Two sequences first, since all the numbering below runs along them.

Target, a polyketide cyclase from Xenorhabdus (possibly one domain of it): MLTLTFSTSVNAKPSHIWSHYVNFDLRKKWEVDLEYFEFEGEVKTGQYGRMVLSGMPEIRFYLANIEINKEFTDQVNLPQMGMLTFCHQILTDESHMANGIQVSVSFEPEKYLPDSQAVSFFKQVTQDLVETLSRLKAVVEKTETAKLVSVVKPIAFTAGKEA

Starting minibinder, 83 residues: RADGWRRAAEIILEILAFLAARAEQYEDDEDDDEDDPSTVRRKLYQPIRVRFTFKTDDGGELELDVPYEGLPKVVRQFRRELR

Folding the sequences together gives this model.
Amino acid sequence: MLTLTFSTSVNAKPSHIWSHYVNFDLRKKWEVDLEYFEFEGEVKTGQYGRMVLSGMPEIRFYLANIEINKEFTDQVNLPQMGMLTFCHQILTDESHMANGIQVSVSFEPEKYLPDSQAVSFFKQVTQDLVETLSRLKAVVEKTETAKLVSVVKPIAFTAGKEA
Amino acid sequence: RADGWRRAAEIILEILAFLAARAEQYEDDEDDDEDDPSTVRRKLYQPIRVRFTFKTDDGGELELDVPYEGLPKVVRQFRRELR
């Protein structure tokens, strides 16, 4: 089994980050190849969803672990290739001042899948994850901070004397 | 047995080298924006950590945890150790 994990710091509320995992319009801001994203029922462990990535057939995913504001883990079983697990985590520390985000991808190849095919596939699946994680960070932090810049205007005080 | 570990290490190296090549590409893209280079470079390459784990069939585990921008150096060191 191959596992690759990327993590970075983030300065945003956990619920704000969470909305970018579960809401299609928000998720496509950081998953740029996402053309369709829908849950078959409630967003909870044991349920399923569907997504379409550019140029690919529809994928049905299984929600392996859902912890609101904390973890979004889905699995895709690919016949003759194996199982992919995508674990998205929102990390908090004791300071509450710095939150992290993390994505882990695990691939369990089918029995007798040649190593060269497993490695090639894993590289293909993981090649854009750094950019994707960086985009998620930028998107969630930008909507938190950009509002402050656009609201403030200088106030000019004029003595207005016509003498 | 030793051959199994060398094969696992070669797989890990192939994946890390692929990621390292992408990491170097990001550094080149930032050189074009010099208004505030330290702030812009930090925004694009915010400290991303990479953890790679490979589990062998006999229960062995190999793990690497490094900054993403440091991958090229780690790959060069790893190649020397495989020789």

The site has two parts. One is the target's first strand, M1 to S9, which offers an exposed backbone edge plus the apolar side chains L2, L4 and F6. The other is a target helix running from about D115 to S134, where V119, F122 and V130 sit among charged and polar residues: D115, K123, Q127, D128 and E131. The binder lays its helix 1 (R7 to Y26) along that helix and pairs its strand 1 (R49 to K55) with the target strand. Structures and outcomes here all come from computation on the modelled interfaces; nothing was measured in a lab.

Each design below changes the template, meaning the best version so far.

### Design 1: I15V + I48A

The first design trimmed two apolar side chains, I15 on helix 1 and I48 in the loop before strand 1. It came out behind the starting sequence in the prediction, so the template stayed as it was.

In the template, I15 packed against the target's L2, V119 and F122, right where strand and helix meet, while I48 covered F6. Both swaps remove apolar bulk, which probably left those target residues less well covered. The new complex was not modelled reliably, so the replacement contacts can't be read.

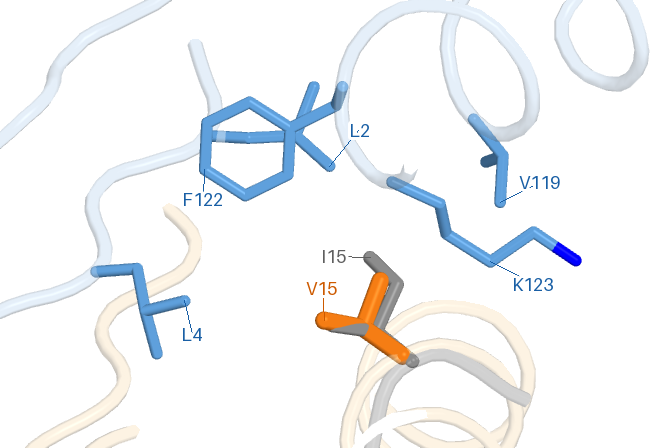
Close-up of I15V, with the old side chain gray, the new one orange, and the target's L2, L4, V119, F122 and K123 in blue. Only one of the repeated predictions is pictured each time, with dashes for its possible hydrogen bonds; only those that persist from model to model count as bonds in the text.

### Design 2: Y26L + Y68F

These two swaps each removed a tyrosine hydroxyl, one at the end of helix 1 and one on helix 3. Computed binding stayed about level, and the template was kept.

Y26 had hydrogen-bonded to the target's E131 and packed on it; L26 held no steady contact. F68 still packed on V130, as Y68 had, which suggests the ring mattered more there than the hydroxyl. Elsewhere I48 picked up V130 and F52 picked up T3, while R22 lost its packing on Q127. Those small gains may have offset the losses.

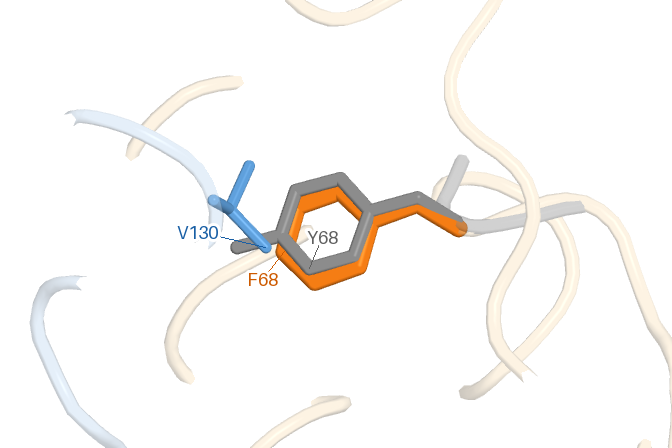
Close-up of Y68F, with the old side chain gray, the new one orange, and the target's V130 in blue.

### Design 3: A23M + F52M + F54Y

Here one swap was on helix 1 and two were on strand 1, facing the target's strand. The modelled interaction got far stronger, and all three swaps went into the template.

The contacts explain little of that jump. M52 packed on the target's L2 and L4 just as F52 had, and Y54 stayed on L2. M23, like A23, had no steady target contact. I48 gained V130 and Y68 gained F6, while R51 lost a hydrogen bond to Q102. Methionine is flexible and apolar, so it may have settled better against L2 and L4, but the three swaps were never separated.

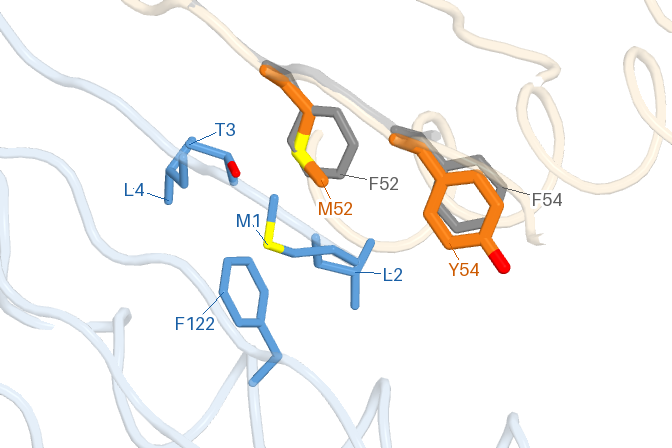
Close-up of F52M and F54Y, with the old side chains gray, the new ones orange, and the target's M1, L2, T3, L4 and F122 in blue.

### Design 4: I11V + R51K

This pair was conservative: a slightly smaller apolar residue on helix 1, and one positive charge for another on strand 1. Computed binding barely moved, so the template carried on unchanged.

V11 kept the packing on the target's V119 that I11 had made. K51 kept the backbone pairing with T5 but lost the side-chain packing on it. Since both swaps preserved the general character of the side chain, a flat result is unsurprising.

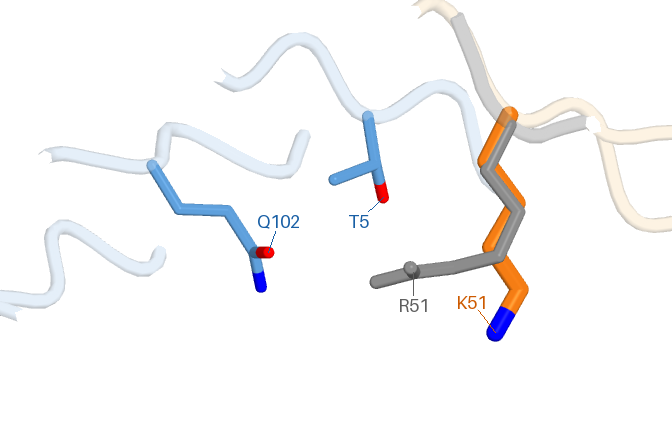
Close-up of R51K, with the old side chain gray, the new one orange, and the target's T5 and Q102 in blue.

### Design 5: P47G + I48F + R51L

Two neighbours in the loop before strand 1 changed together with a strand residue. The design was predicted to weaken binding, and the template was not updated.

P47 had made a backbone hydrogen bond to the target's T8; G47 only grazed S7 and T8. I48 had packed on F6 and V130, whereas F48 reached T8, V130, L133 and S134 and left F6. L51 kept both the pairing and the packing with T5. The whole binder also shifted, bringing Y45 onto V130. The larger F48 may have forced that shift, though glycine's flexibility at 47 could have contributed.

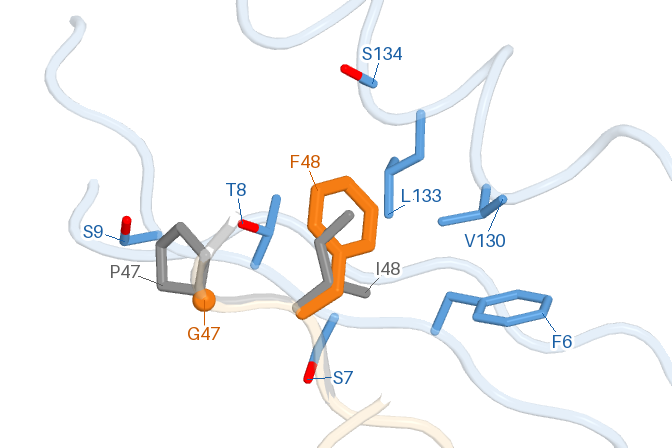
Close-up of I48F and P47G, with the old side chains gray, the new ones orange, and the target's F6, S7, T8, S9, V130, L133 and S134 in blue.

### Design 6: R7S + R22S + V50N

Two arginines on helix 1 became serine, and an apolar strand residue became asparagine. Computed binding went down sharply, and the template stood.

R7 had formed a salt bridge with the target's D115. R22 had formed one with D128, along with hydrogen bonds to Q127. V50 had packed on F6. Serine carries no charge and asparagine is polar, so the likely cost was lost charge pairing plus a poor match to F6. The model of the new complex was too uncertain to show what replaced those contacts, or which swap hurt most.

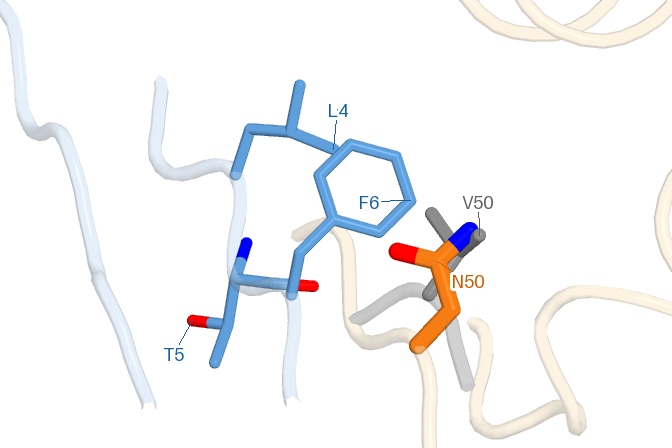
Close-up of V50N, with the old side chain gray, the new one orange, and the target's L4, T5 and F6 in blue.

### Design 7: Y26M + K55T

One swap sat at the end of helix 1, the other at the end of strand 1. This design came out ahead in the prediction, and both swaps joined the template.

M26 gave up the tyrosine's hydrogen bond to the target's E131 but still packed on it. T55 kept the backbone pairing with M1 that K55 had made, as a backbone contact can survive a change of side chain. M52 also gained packing on T3. Threonine generally suits strands, which may have helped, but the gain can't be assigned to either swap.

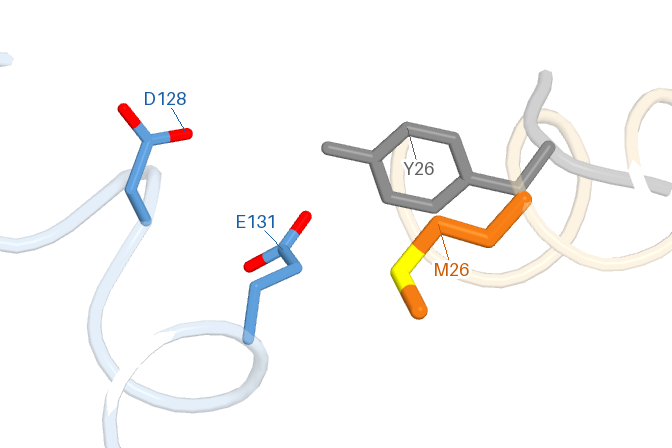
Close-up of Y26M, with the old side chain gray, the new one orange, and the target's D128 and E131 in blue.

### Design 8: F18H + R49G

A helix 1 aromatic became histidine, and the first residue of strand 1 became glycine. The modelled interaction got much weaker, so neither swap was kept.

On contacts alone, the size of the drop is hard to explain. F18 had packed on the target's K123 and Q127; H18 still packed on K123 and formed a hydrogen bond to Q127. G49 kept the backbone pairing with S7. L19 gained F6 while Y68 lost it. One possible reason is that glycine, being flexible, made the strand less well ordered.

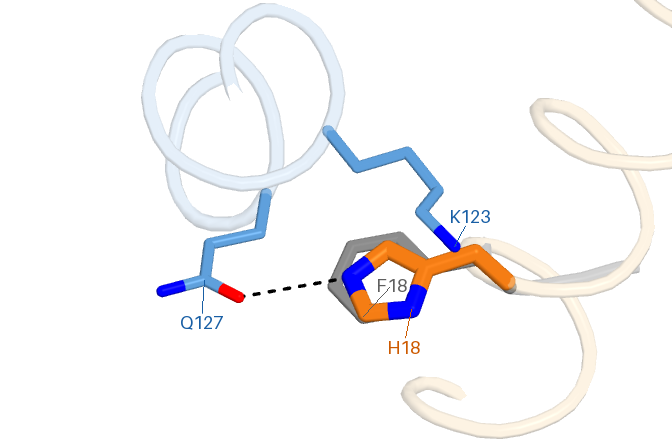
Close-up of F18H, with the old side chain gray, the new one orange, and the target's K123 and Q127 in blue.

### Design 9: I11V + P47Q + V50I

This design trimmed helix 1, put a polar side chain in the loop and enlarged an apolar residue on strand 1. It fell far behind the template, which was retained.

Locally, the swaps looked harmless. V11 stayed on the target's V119. Q47 kept the backbone hydrogen bond to T8 and added others to S9 and K137. I50 packed on L4 as well as F6. Elsewhere, though, M52 lost L2 and T3, and R22 lost its salt bridge with E131, while L44 and Y45 gained contacts. The added loop contacts may have come at the expense of the strand packing, but the contacts don't settle it.

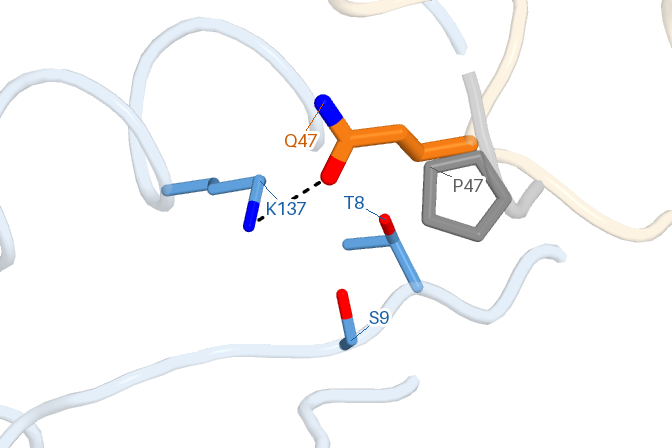
Close-up of P47Q, with the old side chain gray, the new one orange, and the target's T8, S9 and K137 in blue.

### Design 10: L19Q + V50I

Here a helix 1 leucine became glutamine, alongside V50I on strand 1. Computed binding went up, and the template took on both swaps.

Q19 kept the packing on the target's L4, and its side chain added a hydrogen bond to the backbone of T126. I50 packed on L4 and F6, where V50 had reached only F6. A polar group that finds a partner and a slightly larger apolar side chain are both plausible sources of the gain, but they were tested together.

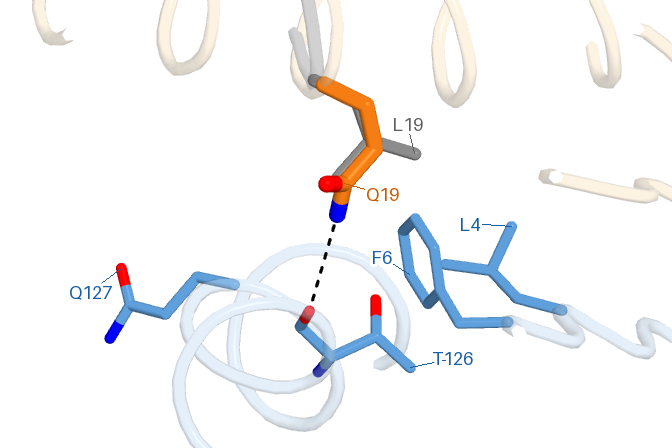
Close-up of L19Q, with the old side chain gray, the new one orange, and the target's L4, F6, T126 and Q127 in blue.

### Design 11: R7V + D57I + Y68F

Two charged residues became apolar, and Y68F returned on the newer template. The design was predicted to weaken binding, so the template did not change.

R7 had held a salt bridge with the target's D115; V7 barely reached that residue. D57, in the loop after strand 1, had sat near E108, a like charge, and I57 made no steady contact. F68 kept the packing on F6 and V130. The lost salt bridge is the most visible cost, and valine can't replace it.

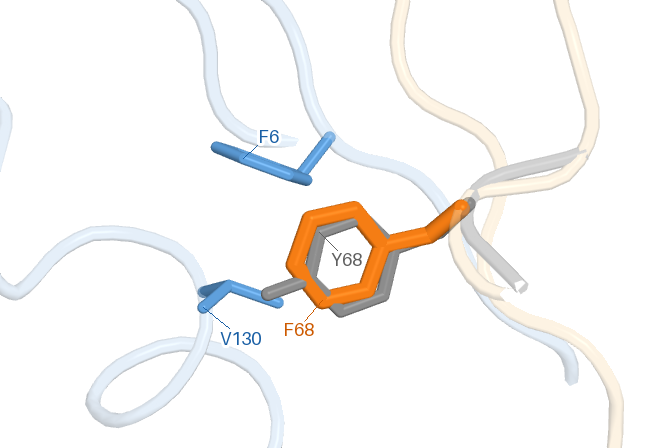
Close-up of Y68F, with the old side chain gray, the new one orange, and the target's F6 and V130 in blue.

### Design 12: Q19A + I50M + T55R

All three swaps hit positions changed earlier. The result was weaker computed binding, and the template was left alone.

A19 lost both the packing on the target's L4 and the hydrogen bond to the backbone of T126; alanine is too short and apolar to supply them. M50 still packed on L4 and F6. R55 kept the pairing with M1 and packed on it too. I48 gained F6, while R51 lost its packing on T5. The losses at 19 are the clearest, though not proven to be the cause.

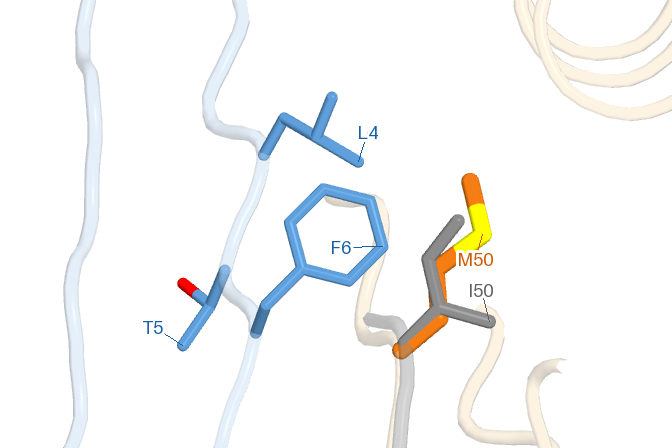
Close-up of I50M, with the old side chain gray, the new one orange, and the target's L4, T5 and F6 in blue.

### Design 13: F18I + R22Y

Both swaps fell on helix 1, facing the target helix. Predicted binding dropped heavily, and the template was kept.

F18 had packed on the target's K123 and Q127. R22 had packed on Q127, hydrogen-bonded to its backbone and formed salt bridges with D128 and E131. Tyrosine is neutral, so it can't make those salt bridges. No trustworthy arrangement emerged for the new pair, which leaves their actual contacts unknown.

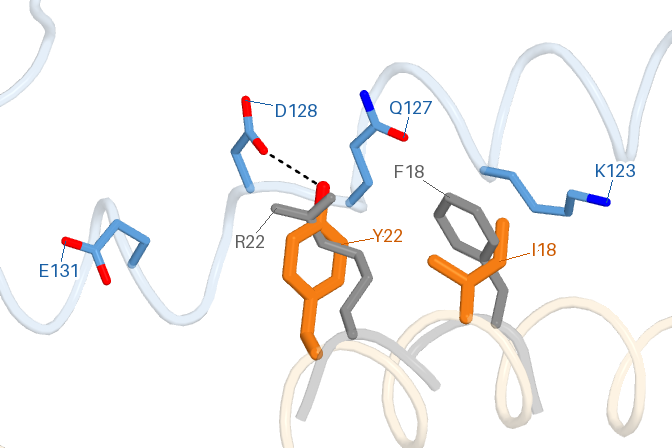
Close-up of R22Y and F18I, with the old side chains gray, the new ones orange, and the target's K123, Q127, D128 and E131 in blue.

### Design 14: F18I + R22V + D57E

F18I came back, now with valine at 22 and a longer acid at 57. This one also ranked behind the template, which held its place.

I18 kept K123 but lost Q127. V22 only brushed the target's Q127 and V130, with none of the arginine's hydrogen bonding or salt bridges. E57 no longer sat close to E108. Loss of the positive charge beside D128 and E131 is a reasonable explanation, with the smaller side chain at 18 a possible contributor.

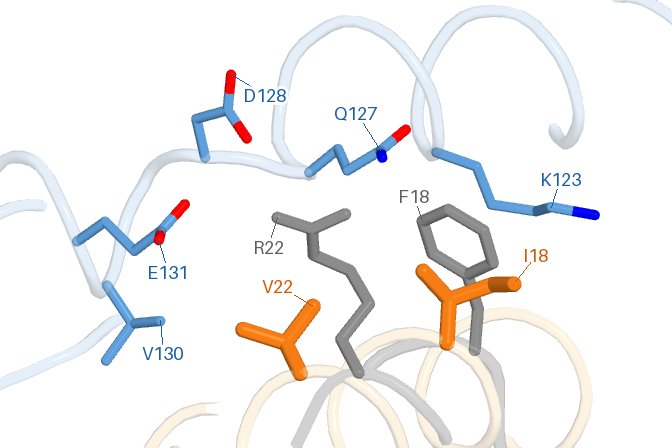
Close-up of R22V and F18I, with the old side chains gray, the new ones orange, and the target's K123, Q127, D128, V130 and E131 in blue.

### Design 15: I11V + R41L

I11V was paired this time with a swap on helix 2, at the edge of the site. Computed binding was essentially unchanged, and the template stayed put.

V11 again packed on the target's V119, as I11 did. R41 had no steady target contact, and L41 made only glancing ones with S134, R135 and A138. T55 gained packing on M1. With so little altered at the interface, a level result makes sense.

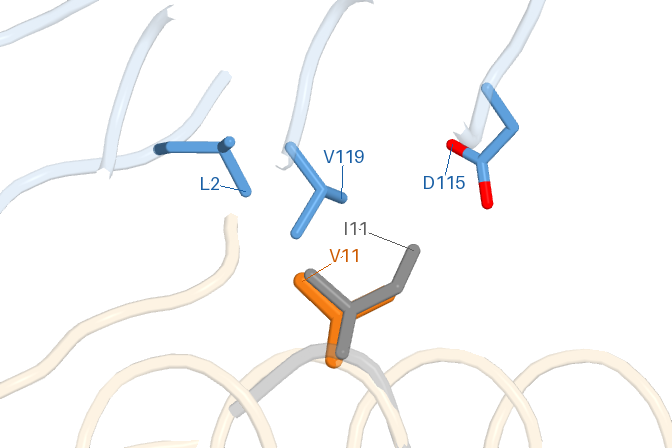
Close-up of I11V, with the old side chain gray, the new one orange, and the target's L2, D115 and V119 in blue.

### Design 16: R22V + D57W

Valine returned at 22, with a large aromatic at 57. The prediction put this design far below the template, so nothing was carried forward.

V22 just touched the target's Q127, and the salt bridges with D128 and E131 were gone. W57 left the like-charge neighbourhood of E108 but found no steady contact of its own. I15 also lost its packing on V119. Losing R22's charge probably mattered, though W57 may share the blame.

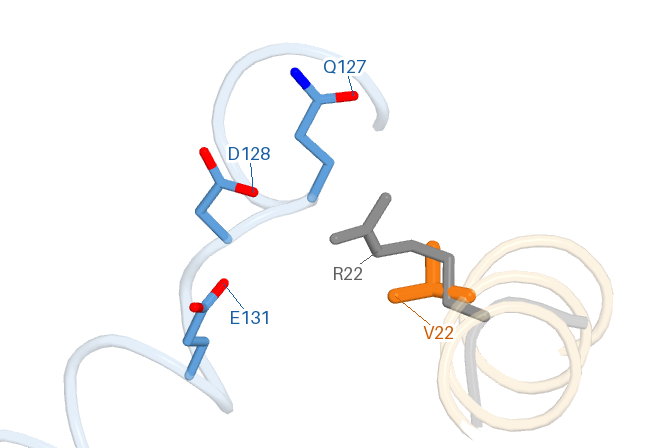
Close-up of R22V, with the old side chain gray, the new one orange, and the target's Q127, D128 and E131 in blue.

### Design 17: I11V + E14L + R22Y

Three helix 1 residues facing the target helix changed at once. Computed binding fell a long way, and the template survived intact.

E14 had packed on the target's V119 and formed a salt bridge with K123, while R22 had paired with D128 and E131. Leucine and tyrosine are both uncharged, so neither set of salt bridges could be kept, a likely reason for the fall. The new complex had no dependable model, so the contacts of V11, L14 and Y22 remain unclear.

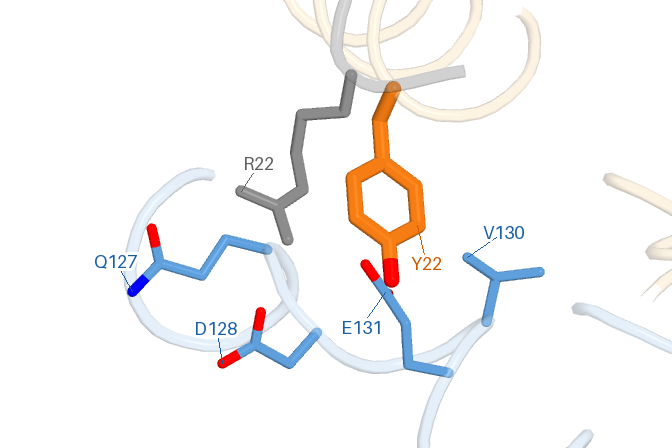
Close-up of R22Y laid onto the earlier design's pose, with the old side chain gray, the new one orange, and the target's Q127, D128, V130 and E131 in blue.

### Where it ended up

The best design was therefore the template from design 10. It carries L19Q, A23M, Y26M, V50I, F52M, F54Y and K55T, and is predicted to bind far better than the start.

Final sequence: RADGWRRAAEIILEILAFQAARMEQMEDDEDDDEDDPSTVRRKLYQPIRIRMTYTTDDGGELELDVPYEGLPKVVRQFRRELR

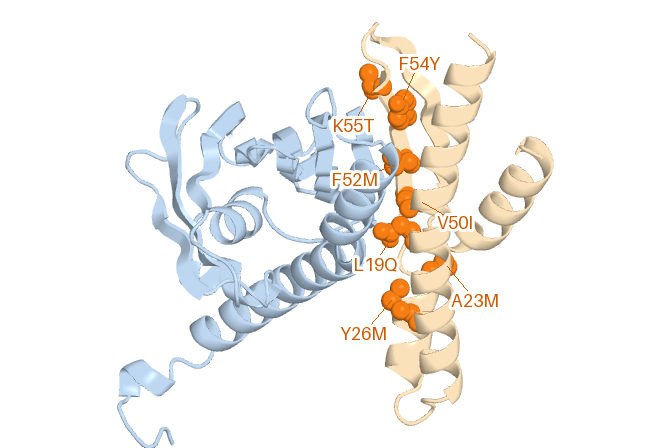
The whole final complex, with the target pale blue, the binder pale orange, and the side chains that differ from the start shown as orange spheres.

### What this target wants from a binder

The predictions favor a strand that pairs with the target's M1 to S7 edge and puts apolar side chains over L2, L4 and F6. Isoleucine at 50, methionine at 52 and tyrosine at 54 all sit in the best design. Position 50 seems to want an apolar residue: asparagine appeared only in a design that dropped sharply, while methionine kept the contacts in one that also fell.

On helix 1, charges should match the target helix: R7 to D115, E14 to K123, and R22 to D128 and E131. R22 has the most consistent support. Serine, tyrosine and valine there all came with losses, though always alongside other swaps. Keep F18 too, with the same caveat for histidine and isoleucine. Q19 looks useful for reaching both L4 and the backbone of T126.

Some positions look more forgiving. I11V was level in two designs and fell only in larger combinations. Y68F kept its packing, with one level result and one worse. At 26, methionine was part of a gain and leucine of a level result.

Be wary of changing the loop at P47 and I48, where every design tried fell behind. D57 sits near a like charge, yet designs replacing it with isoleucine, glutamate or tryptophan all did worse, so removing that repulsion is not a dependable route to improvement.